The starting design is a 74-residue helical minibinder set against a Pirin family protein from Actinomycetes. Every structure and outcome described here comes from a computer prediction, and none was measured at the bench.

Target sequence: MIRADERNETRRDGITTRHSFSYGDHYDPDNVAFGPLRAVNEERLDPGAGYASHQHSDVEIVTWVLDGALAHEDSTGTRGVIRPSEVQHVSARTAVEHTERNASETEPLRFLQMMVAPSADELADPDPGAPTYRQWDLQGARGYLLDVLRLRDGVTLHAALLDVGDVVALPEDGLVYLQVTRGSVDVAGTVLDAGDAVRASSAGPLGVKALASSEILAWHFAEPAPAPNQEHP

Starting binder sequence: SKFTKKEAYDLRFFADSVFDDAQQGMSLSKLSTKLIEDLIDLAGYLADEAVVEANREYYEDMQETLEEELEARQ

In silico complex, binder last:
């Protein structure tokens, strides 16, 4: 378990970032990844603040807005404004250059930016295509664990919007990264508040019970299916 | 090569994050000079192994940026 205030913090003009993994000048060689998950950064941007143009390559970037609105522009010509209940996915198999800023001159922005490594097969692809951008409204009922995004076989982001007393079951196999983004939940007798995270490995059945109106995100990295036996000449 | 494919894969994303901060004008002063040297070598390895021209250019830009940091420490 990692408590919200145990995360490394980066501060710059108008921006505060809390890192769940090693990032930038915060290096812990024992905390560089959880499965293919490489970063979970909680960003707080004052009105008018933003990141200047910068590049990413060989990465899947998923953005989840908590409060306010995030403005995105990139080298493919895509522009977007992302708000709560929307999901943004940028796939950068080749380098993409983009800017990210608070869309408001008056209201603060909070968002999570999550970064997932491509598979080995994806990294070896000699013709991966241009970077891609997708943005959509999350659909689904409160009180259920929703499938937000399937990046590839065995790599899924889930979310749940929970009322007091709601219970959802986490995936039981493989790796699960659970983060509370709002409110408070109980997981196996442990209370997690907003910003708290749990990393579970083949934990079996785990329920998440809302103690307040709550929001959670859960990455699931499933166990791979057995490969067929093949013999090469 | 100085790196196995697994070592490069495991460390690459941290190198990406250092490059991300540098692109934003952030200080890298908390990172040891030895770590910066290792990341320079990693960026060179990743540039040499890249199968796509745009990705090779990305890792070359990363390497150049980290070399500038190293020079500034001298």
């Amino acid at each position: 378990m990692i408590r919200a205030d145990e995360r490394n913090e980066t501060r710059r003009d108008g921006i505060t970032t809390r890192h769940s993994f090693s990032y930038g000048d915060h290096y812990d060689p024992d905390n560089v990844a959880f499965g293919p998950l490489r970063a979970v950064n909680e960003e707080r941007l004052d009105p008018g603040a933003g990141y200047a143009s910068h590049q990413h390559s060989d990465v899947e970037i998923v953005t989840w807005v908590l409060d306010g609105a995030l403005a995105h522009e990139d080298s493919t010509g895509t522009r977007g404004v992302i708000r709560p209940s929307e999901v943004q996915h940028v796939s950068a198999r080749t380098a993409v250059e983009h800017t990210e800023r608070n869309a408001s001159e008056t209201e603060p922005l909070r968002f999570l930016q999550m970064m997932v490594a491509p598979s080995a097969d994806e990294l070896a692809d000699p013709d991966p295509g241009a970077p891609t951008y997708r943005q959509w409204d999350l659909q689904g009922a409160r009180g259920y664990l929703l499938d937000v995004l399937r990046l590839r076989d065995g790599v899924t982001l889930h979310a749940a919007l929970l009322d007091v007393g709601d219970v959802v079951a986490l995936p039981e196999d493989g790796l699960v990264y659970l983060q509370v983004t709002r409110g408070s939940v109980d997981v196996a007798g442990t209370v997690l508040d907003a910003g708290d995270a749990v990393r579970a490995s083949s934990a079996g059945p785990l329920g998440v019970k809302a103690l307040a109106s709550s929001e959670i995100l859960a990455w699931h990295f499933a166990e791979p299916a057995p490969a067929p036996n093949q013999e090469h000449p | 090569s100085k790196f196995t494919k697994k070592e490069a894969y495991d460390l690459r994303f941290f190198a990406d994050s250092v490059f991300d901060d540098a692109q934003q004008g952030m200080s890298l002063s908390k990172l040891s000079t030895k770590l910066i040297e290792d990341l320079i070598d990693l960026a060179g390895y990743l540039a040499d192994e890249a199968v796509v021209e745009a990705n090779r250019e990305y890792y070359e830009d990363m390497q150049e940026t980290l070399e500038e940091e190293l020079e500034a420490r001298q």

Helix 1 supplies much of the interface. Binder F13 sits among target Y23, R38, A39, V59 and M115, binder F14 lies along target S22, Y23, G24 and Y27, and binder Q23 and Q24 reach target H54. The following loop passes target D25. From helix 3, binder N55, Y58 and Y59 meet the target stretch from Q55 to D58. This design is the first current lead, against which a swap is judged.

## Trial 1: T4A

Binder T4 lies in the opening loop and has no steady contact with the target. With alanine there, the design ranks about the same, so T4 stays. A4 finds no partner either, suggesting that this side chain matters little to the interface.

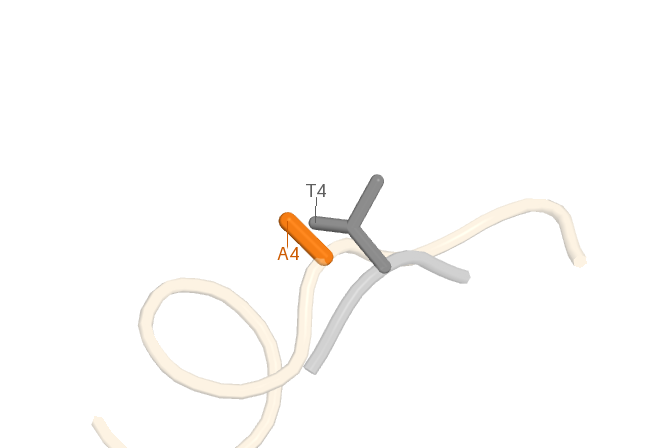
T4A, with no target residue near enough to draw; close-ups show the old side chain in gray, the new one in orange and target residues in blue. Each close-up shows one of several predicted models, with close polar atoms joined by dashes; the discussion ignores those that don't recur across predictions.

## Trial 2: K30W

Binder K30, in the loop after helix 1, rests against target D25. Swapping it for tryptophan ranks worse, and lysine is kept. W30 touches target G24 as well as D25, and binder Y9 gains contact with target R38, but binder F14 loses target S22, Y23 and G24. The bulky indole probably competes with F14 for the same surface.

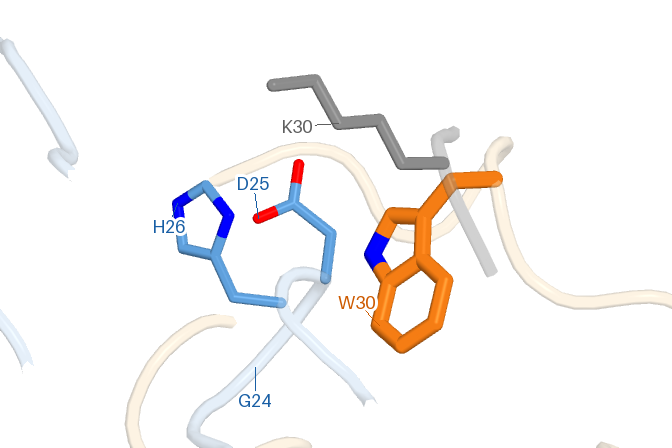
K30W beside target G24, D25 and H26.

## Trial 3: Y9S

In helix 1, binder Y9 leans on target A117 and L123 and hydrogen-bonds to the backbone of P118. The serine version ranks better and becomes the current lead.

S9 only grazes target R38, and binder D21 loses its packing against target G24, so the contacts do not explain the gain. Perhaps the large ring hinders the seating of the helix despite the interactions it makes.

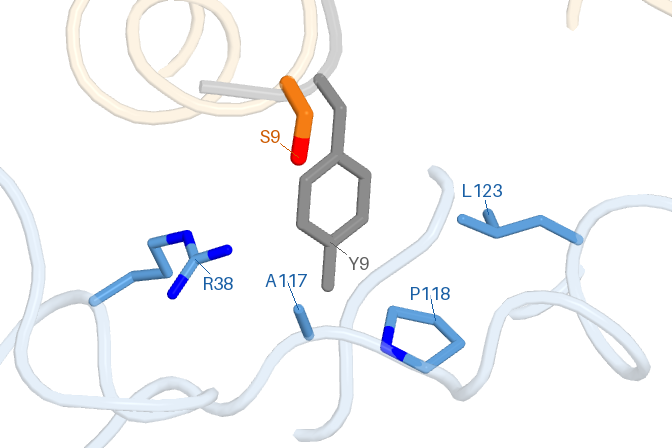
Y9S with target R38, A117, P118 and L123.

## Trial 4: K2R/L28S

Neither K2 nor L28, both in binder loops, touches the target steadily. Together the swaps rank better, and both are carried forward.

R2 still has no steady partner, and S28 just brushes target D25. Nearby, however, the backbones of binder S29 and K30 gain hydrogen bonds to D25, and binder F14 reaches target H26. A small polar residue may let the loop settle around the aspartate, though neither swap can be credited alone.

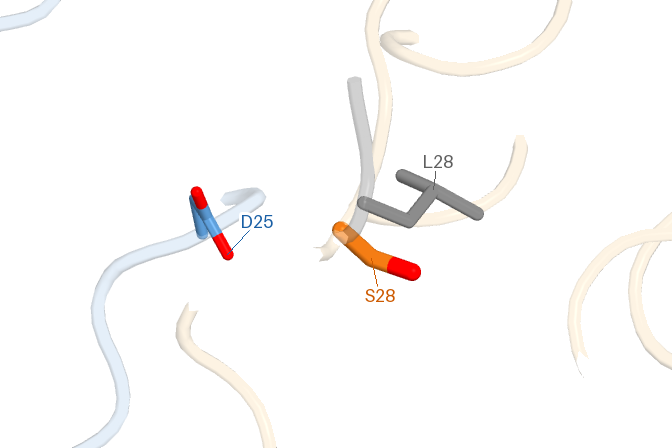
L28S next to target D25.

## Trial 5: F13Y/F14Y

Each of these helix 1 rings receives a hydroxyl. In the current lead, binder F13 contacts target R38, V59, V116 and A117, while binder F14 covers target S22, Y23, G24, H26 and Y27. The ranking is essentially unchanged, and the phenylalanines remain.

Y13 hydrogen-bonds to the backbone of target D58, and Y14 to that of target G24. Meanwhile binder R12 loses its bond to D58, binder L31 its bond to target D25, and binder Y58 its contact with target A95. The gains and losses may simply cancel.

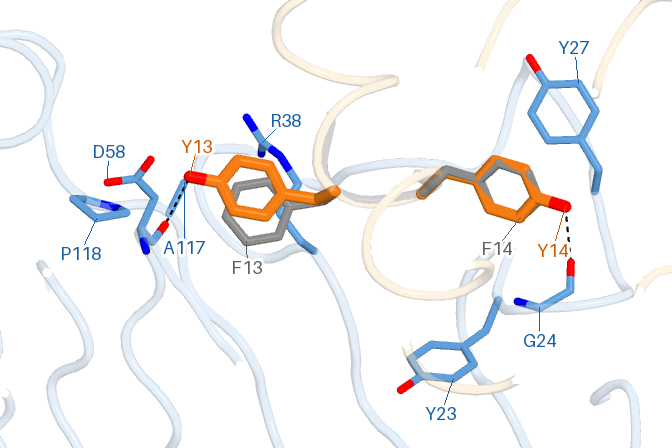
F13Y/F14Y among target Y23, G24, Y27, R38, D58, A117 and P118.

## Trial 6: D16Q

Binder D16, on helix 1, makes only glancing contact with target S57. Glutamine in its place ranks better and joins the current lead.

Q16 hydrogen-bonds to the backbone of S57, and binder R12 gains contact with target L123, although binder Y58 loses target A95. Glutamine is longer than aspartate and can donate a hydrogen bond, which likely helps it engage the backbone. Removing a negative charge near target D58 may also contribute.

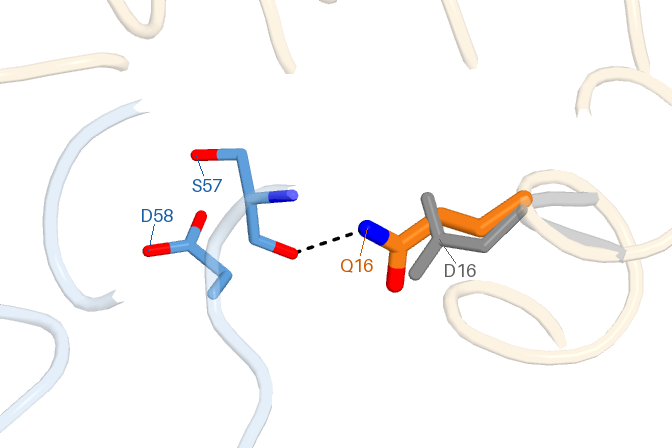
D16Q with target S57 and D58.

## Trial 7: S29P

The backbone of binder S29 hydrogen-bonds to target D25. Proline at this loop position ranks about level with the current lead and is not adopted.

Having no backbone NH to donate, P29 merely skims D25. Binder L31 also loses its bond to D25 and binder V52 leaves target P126, while binder S28 settles against D25. Proline's stiffness might offset the lost bonds.

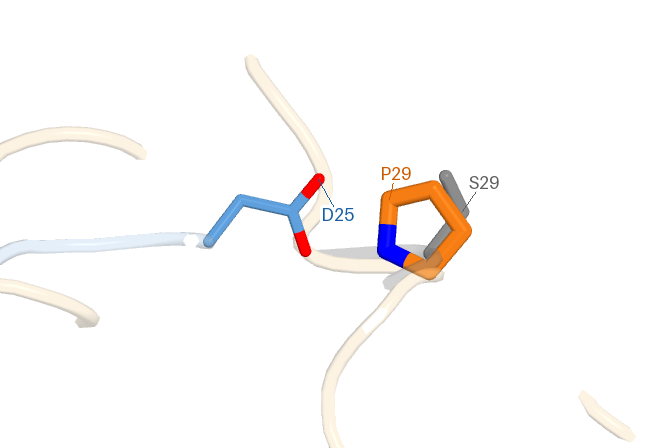
S29P near target D25.

## Trial 8: R12K/A54V

Binder R12 hydrogen-bonds to the backbone of target D58 and lies against target L123, while binder A54, in helix 3, lightly touches target A95. The pair makes no real difference to the ranking, so neither is kept.

K12 forms a salt bridge with D58, and V54 meets target T94. These contacts may be worth about as much as those they replace, though opposing effects of the swaps cannot be excluded.

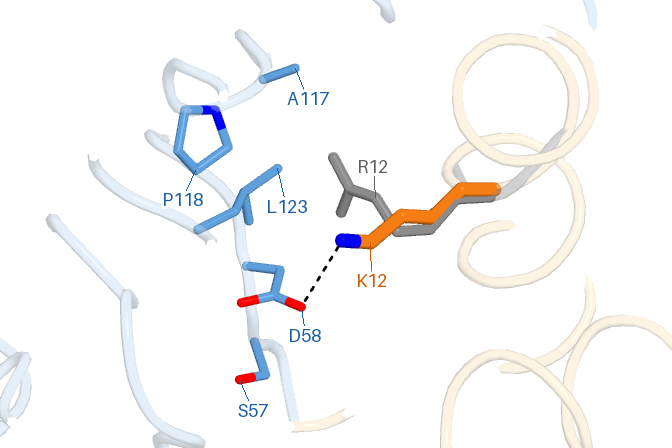
Binder swap R12K with target S57, D58, A117, P118 and L123.

## Trial 9: D21E

Binder D21, on helix 1, is in faint contact with target Y23, G24 and D25. Lengthening it to glutamate leaves the design ranked much as before, and D21 stays.

E21 reaches the target's R12 to form a salt bridge and rests on target Y23, while binder V52 loses target P126. Surface salt bridges often yield little because both charges must shed water, which may be the case here.

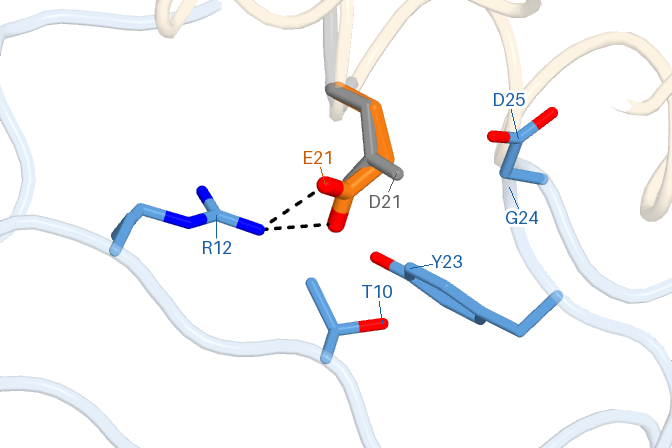
D21E with target T10, R12, Y23, G24 and D25.

## Trial 10: K30N

Binder K30 now both touches target D25 and bonds to it through the backbone. Asparagine ranks about the same, leaving the current lead in place.

N30 preserves those contacts and adds a side-chain hydrogen bond to D25. Taken with K30W, this suggests that the position needs no positive charge but has limited room for a broad ring.

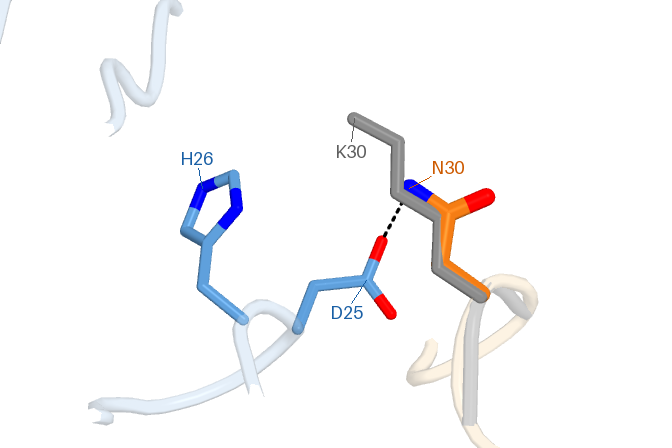
K30N beside target D25 and H26.

## Trial 11: V51T

Binder V51, in the loop before helix 3, sits against target P126. Threonine, similar in shape but polar, brings no clear change in rank and is set aside.

T51 keeps P126, touches target D125 and hydrogen-bonds to its backbone. Binder V52 loses P126, however, and binder N55 loses its bond to target D58, so the local gain is plausibly paid for nearby.

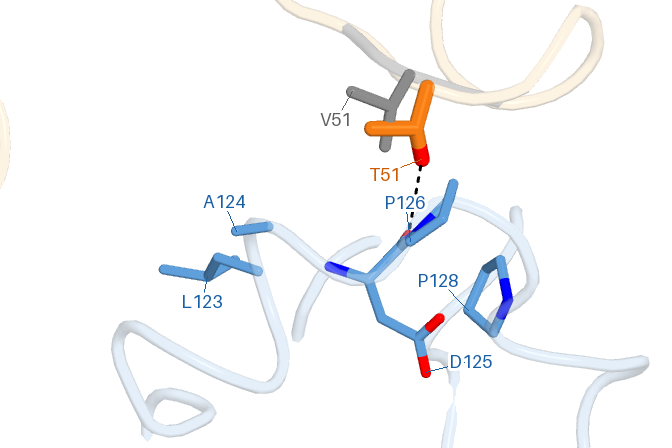
V51T with target L123, A124, D125, P126 and P128.

## Trial 12: F14L/D20A

Binder F14 spans target S22, Y23, G24 and Y27, and binder D20 hydrogen-bonds to target Y23. With both side chains trimmed, the design ranks on a par with the current lead, which stands.

L14 retains only Y27, and A20 grazes target Y23 and H54. Binder S9 gains a bond to target R38 and binder Y58 regains target A95, while binder R12, V52 and N55 lose their links to target L123, P126 and D58, respectively. The contacts do not readily explain the tolerance, but F14 and D20 seem less essential than they look.

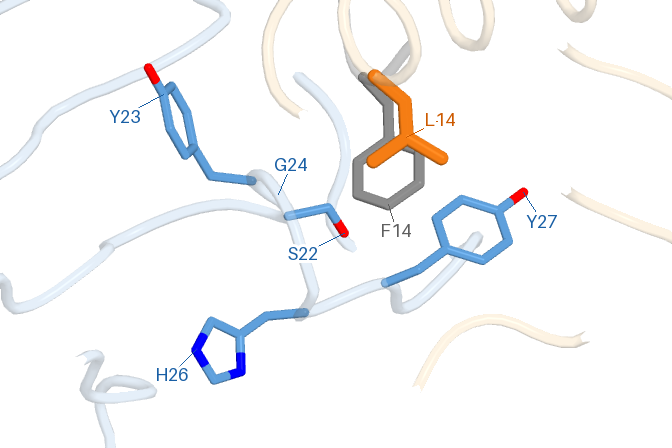
F14L against target S22, Y23, G24, H26 and Y27.

## Trial 13: F13K

Binder F13 nestles among target Y23, R38, A39, V59 and M115. With lysine there the design ranks worse, so F13 is retained.

K13 holds only R38 and M115, and new hydrogen bonds from binder S9 to target R38 do not make up the difference. A flexible, charged chain probably fills this largely nonpolar site poorly, and it brings a positive charge close to an arginine.

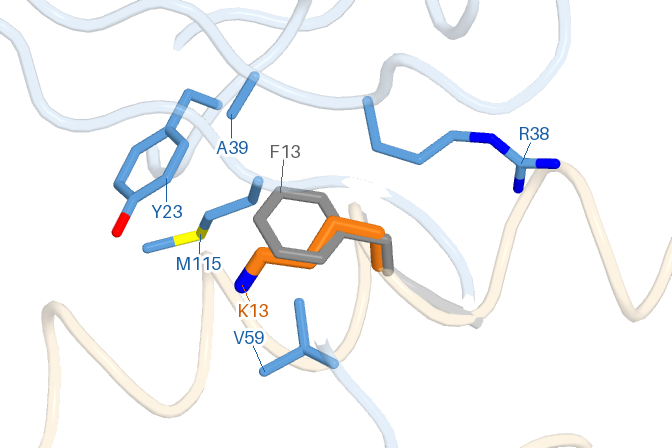
F13K among target Y23, R38, A39, V59 and M115.

## Trial 14: D10N/Y59E

Binder D10, in helix 1, just reaches target V32, and binder Y59, in helix 3, hydrogen-bonds to target D58. This combination ranks far worse and is dropped.

The prediction no longer places the binder with confidence, so no new contacts can be read. Repulsion between E59 and target D58 is a plausible cause, but D10N may share or bear the blame.

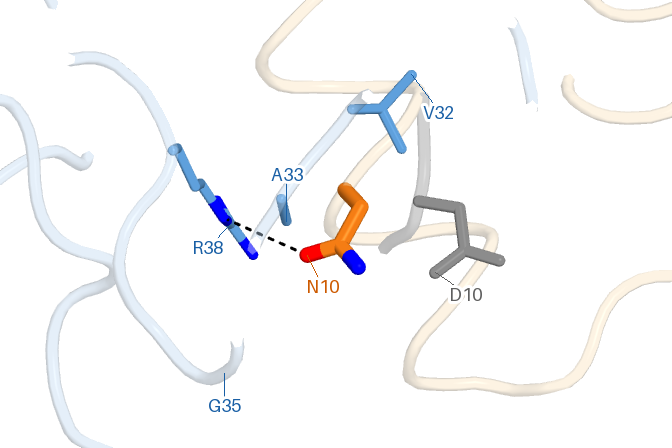
D10N with target V32, A33, G35 and R38.

## Trial 15: D20N

Binder D20, the hydrogen-bond partner of target Y23, becomes its neutral counterpart. The ranking holds roughly steady, and aspartate stays. N20 also bonds to Y23, so the charge appears unnecessary, in keeping with the tolerance of alanine in trial 12.

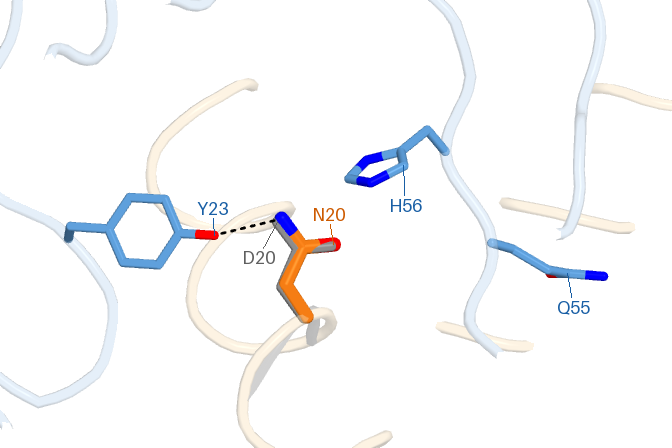
D20N near target Y23, Q55 and H56.

## Trial 16: F14Y

Binder F14, lying across target S22, Y23, G24 and Y27, now becomes tyrosine on its own. The result ranks about even with the current lead and is not carried forward.

Y14 keeps that footprint and bonds to the backbone of G24, while binder L31 loses its backbone bond to target D25. The same exchange appears in trial 5, suggesting that the hydroxyl relocates hydrogen bonding without a net benefit.

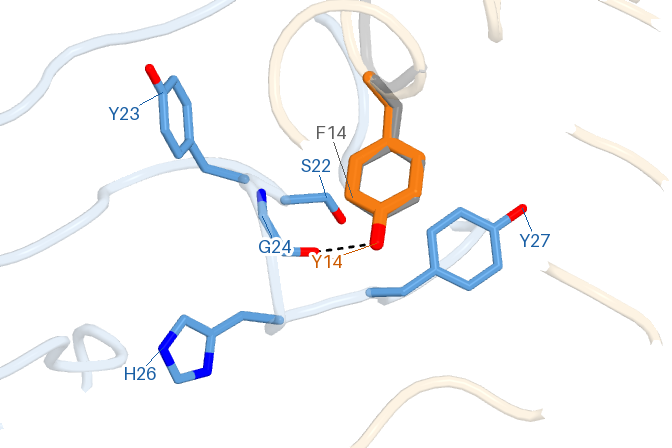
F14Y along target S22, Y23, G24, H26 and Y27.

## Trial 17: S29D

Binder S29 engages target D25 through its backbone. An aspartate here ranks much the same, and serine remains. D29 makes the same backbone bond, and its side chain presumably stays far enough from D25 for the like charges to matter little.

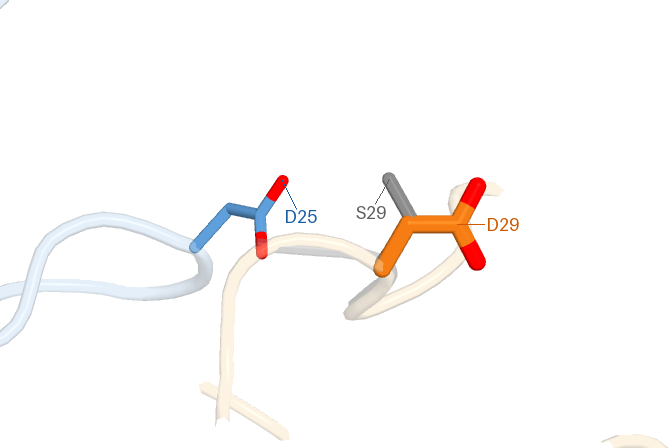
S29D next to target D25.

## Trial 18: Y59R

Binder Y59 hydrogen-bonds to target D58. Swapping it for arginine ranks neither clearly better nor worse, so the current lead is unchanged.

R59 forms a salt bridge with D58 and binder Y58 regains target A95, while binder N55 loses its bond to D58. Both tyrosine and arginine can donate a hydrogen bond to a carboxylate, which may explain why either serves. This fits the proposed repulsion in trial 14 without proving it.

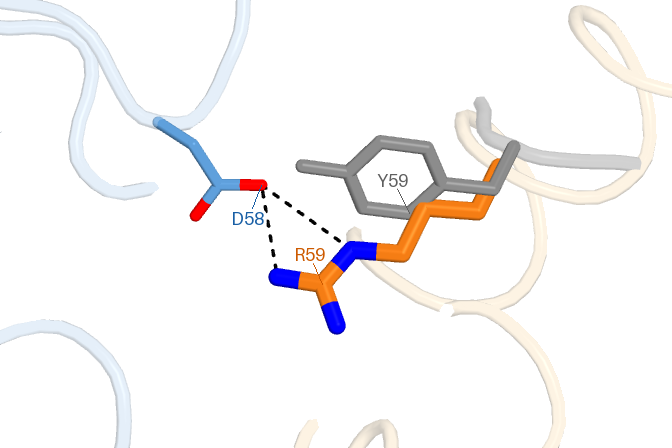
Y59R with target D58.

## What the predictions favor

The best design is the one reached in trial 6, carrying K2R/Y9S/D16Q/L28S. It ranks far better than the start, and its interface is predicted with confidence.

Final binder sequence: SRFTKKEASDLRFFAQSVFDDAQQGMSSSKLSTKLIEDLIDLAGYLADEAVVEANREYYEDMQETLEEELEARQ

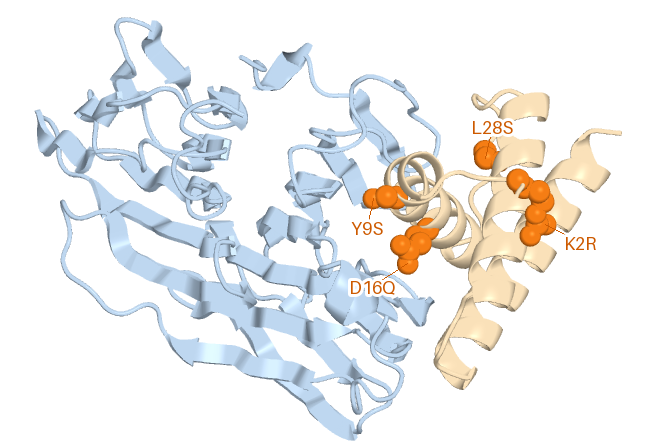
The final complex, with the target in pale blue, the binder in pale orange and the side chains changed by K2R/Y9S/D16Q/L28S as orange spheres.

On binder helix 1, the predictions favor an aromatic ring at position 13, facing target R38 and V59, along with a small serine at 9 and a glutamine at 16 that reaches the backbone of target S57. Binder positions 14 and 20 are more forgiving. Binder Q23 and Q24 keep their contacts around target H54, but alternatives there are untested.

The loop at binder positions 29 to 31 holds target D25 largely through its backbone and accepts several polar side chains. Serine at 28 is favored in company with arginine at 2. On helix 3, binder N55 and Y58, also never varied, meet the target around S57, and binder position 59 suits a hydrogen-bond donor for target D58, either tyrosine or arginine.

The predictions argue against lysine at binder position 13, tryptophan at 30 and, most strongly, the D10N/Y59E pair. They give little reward for an extra hydrogen bond or salt bridge that comes at the expense of existing contacts.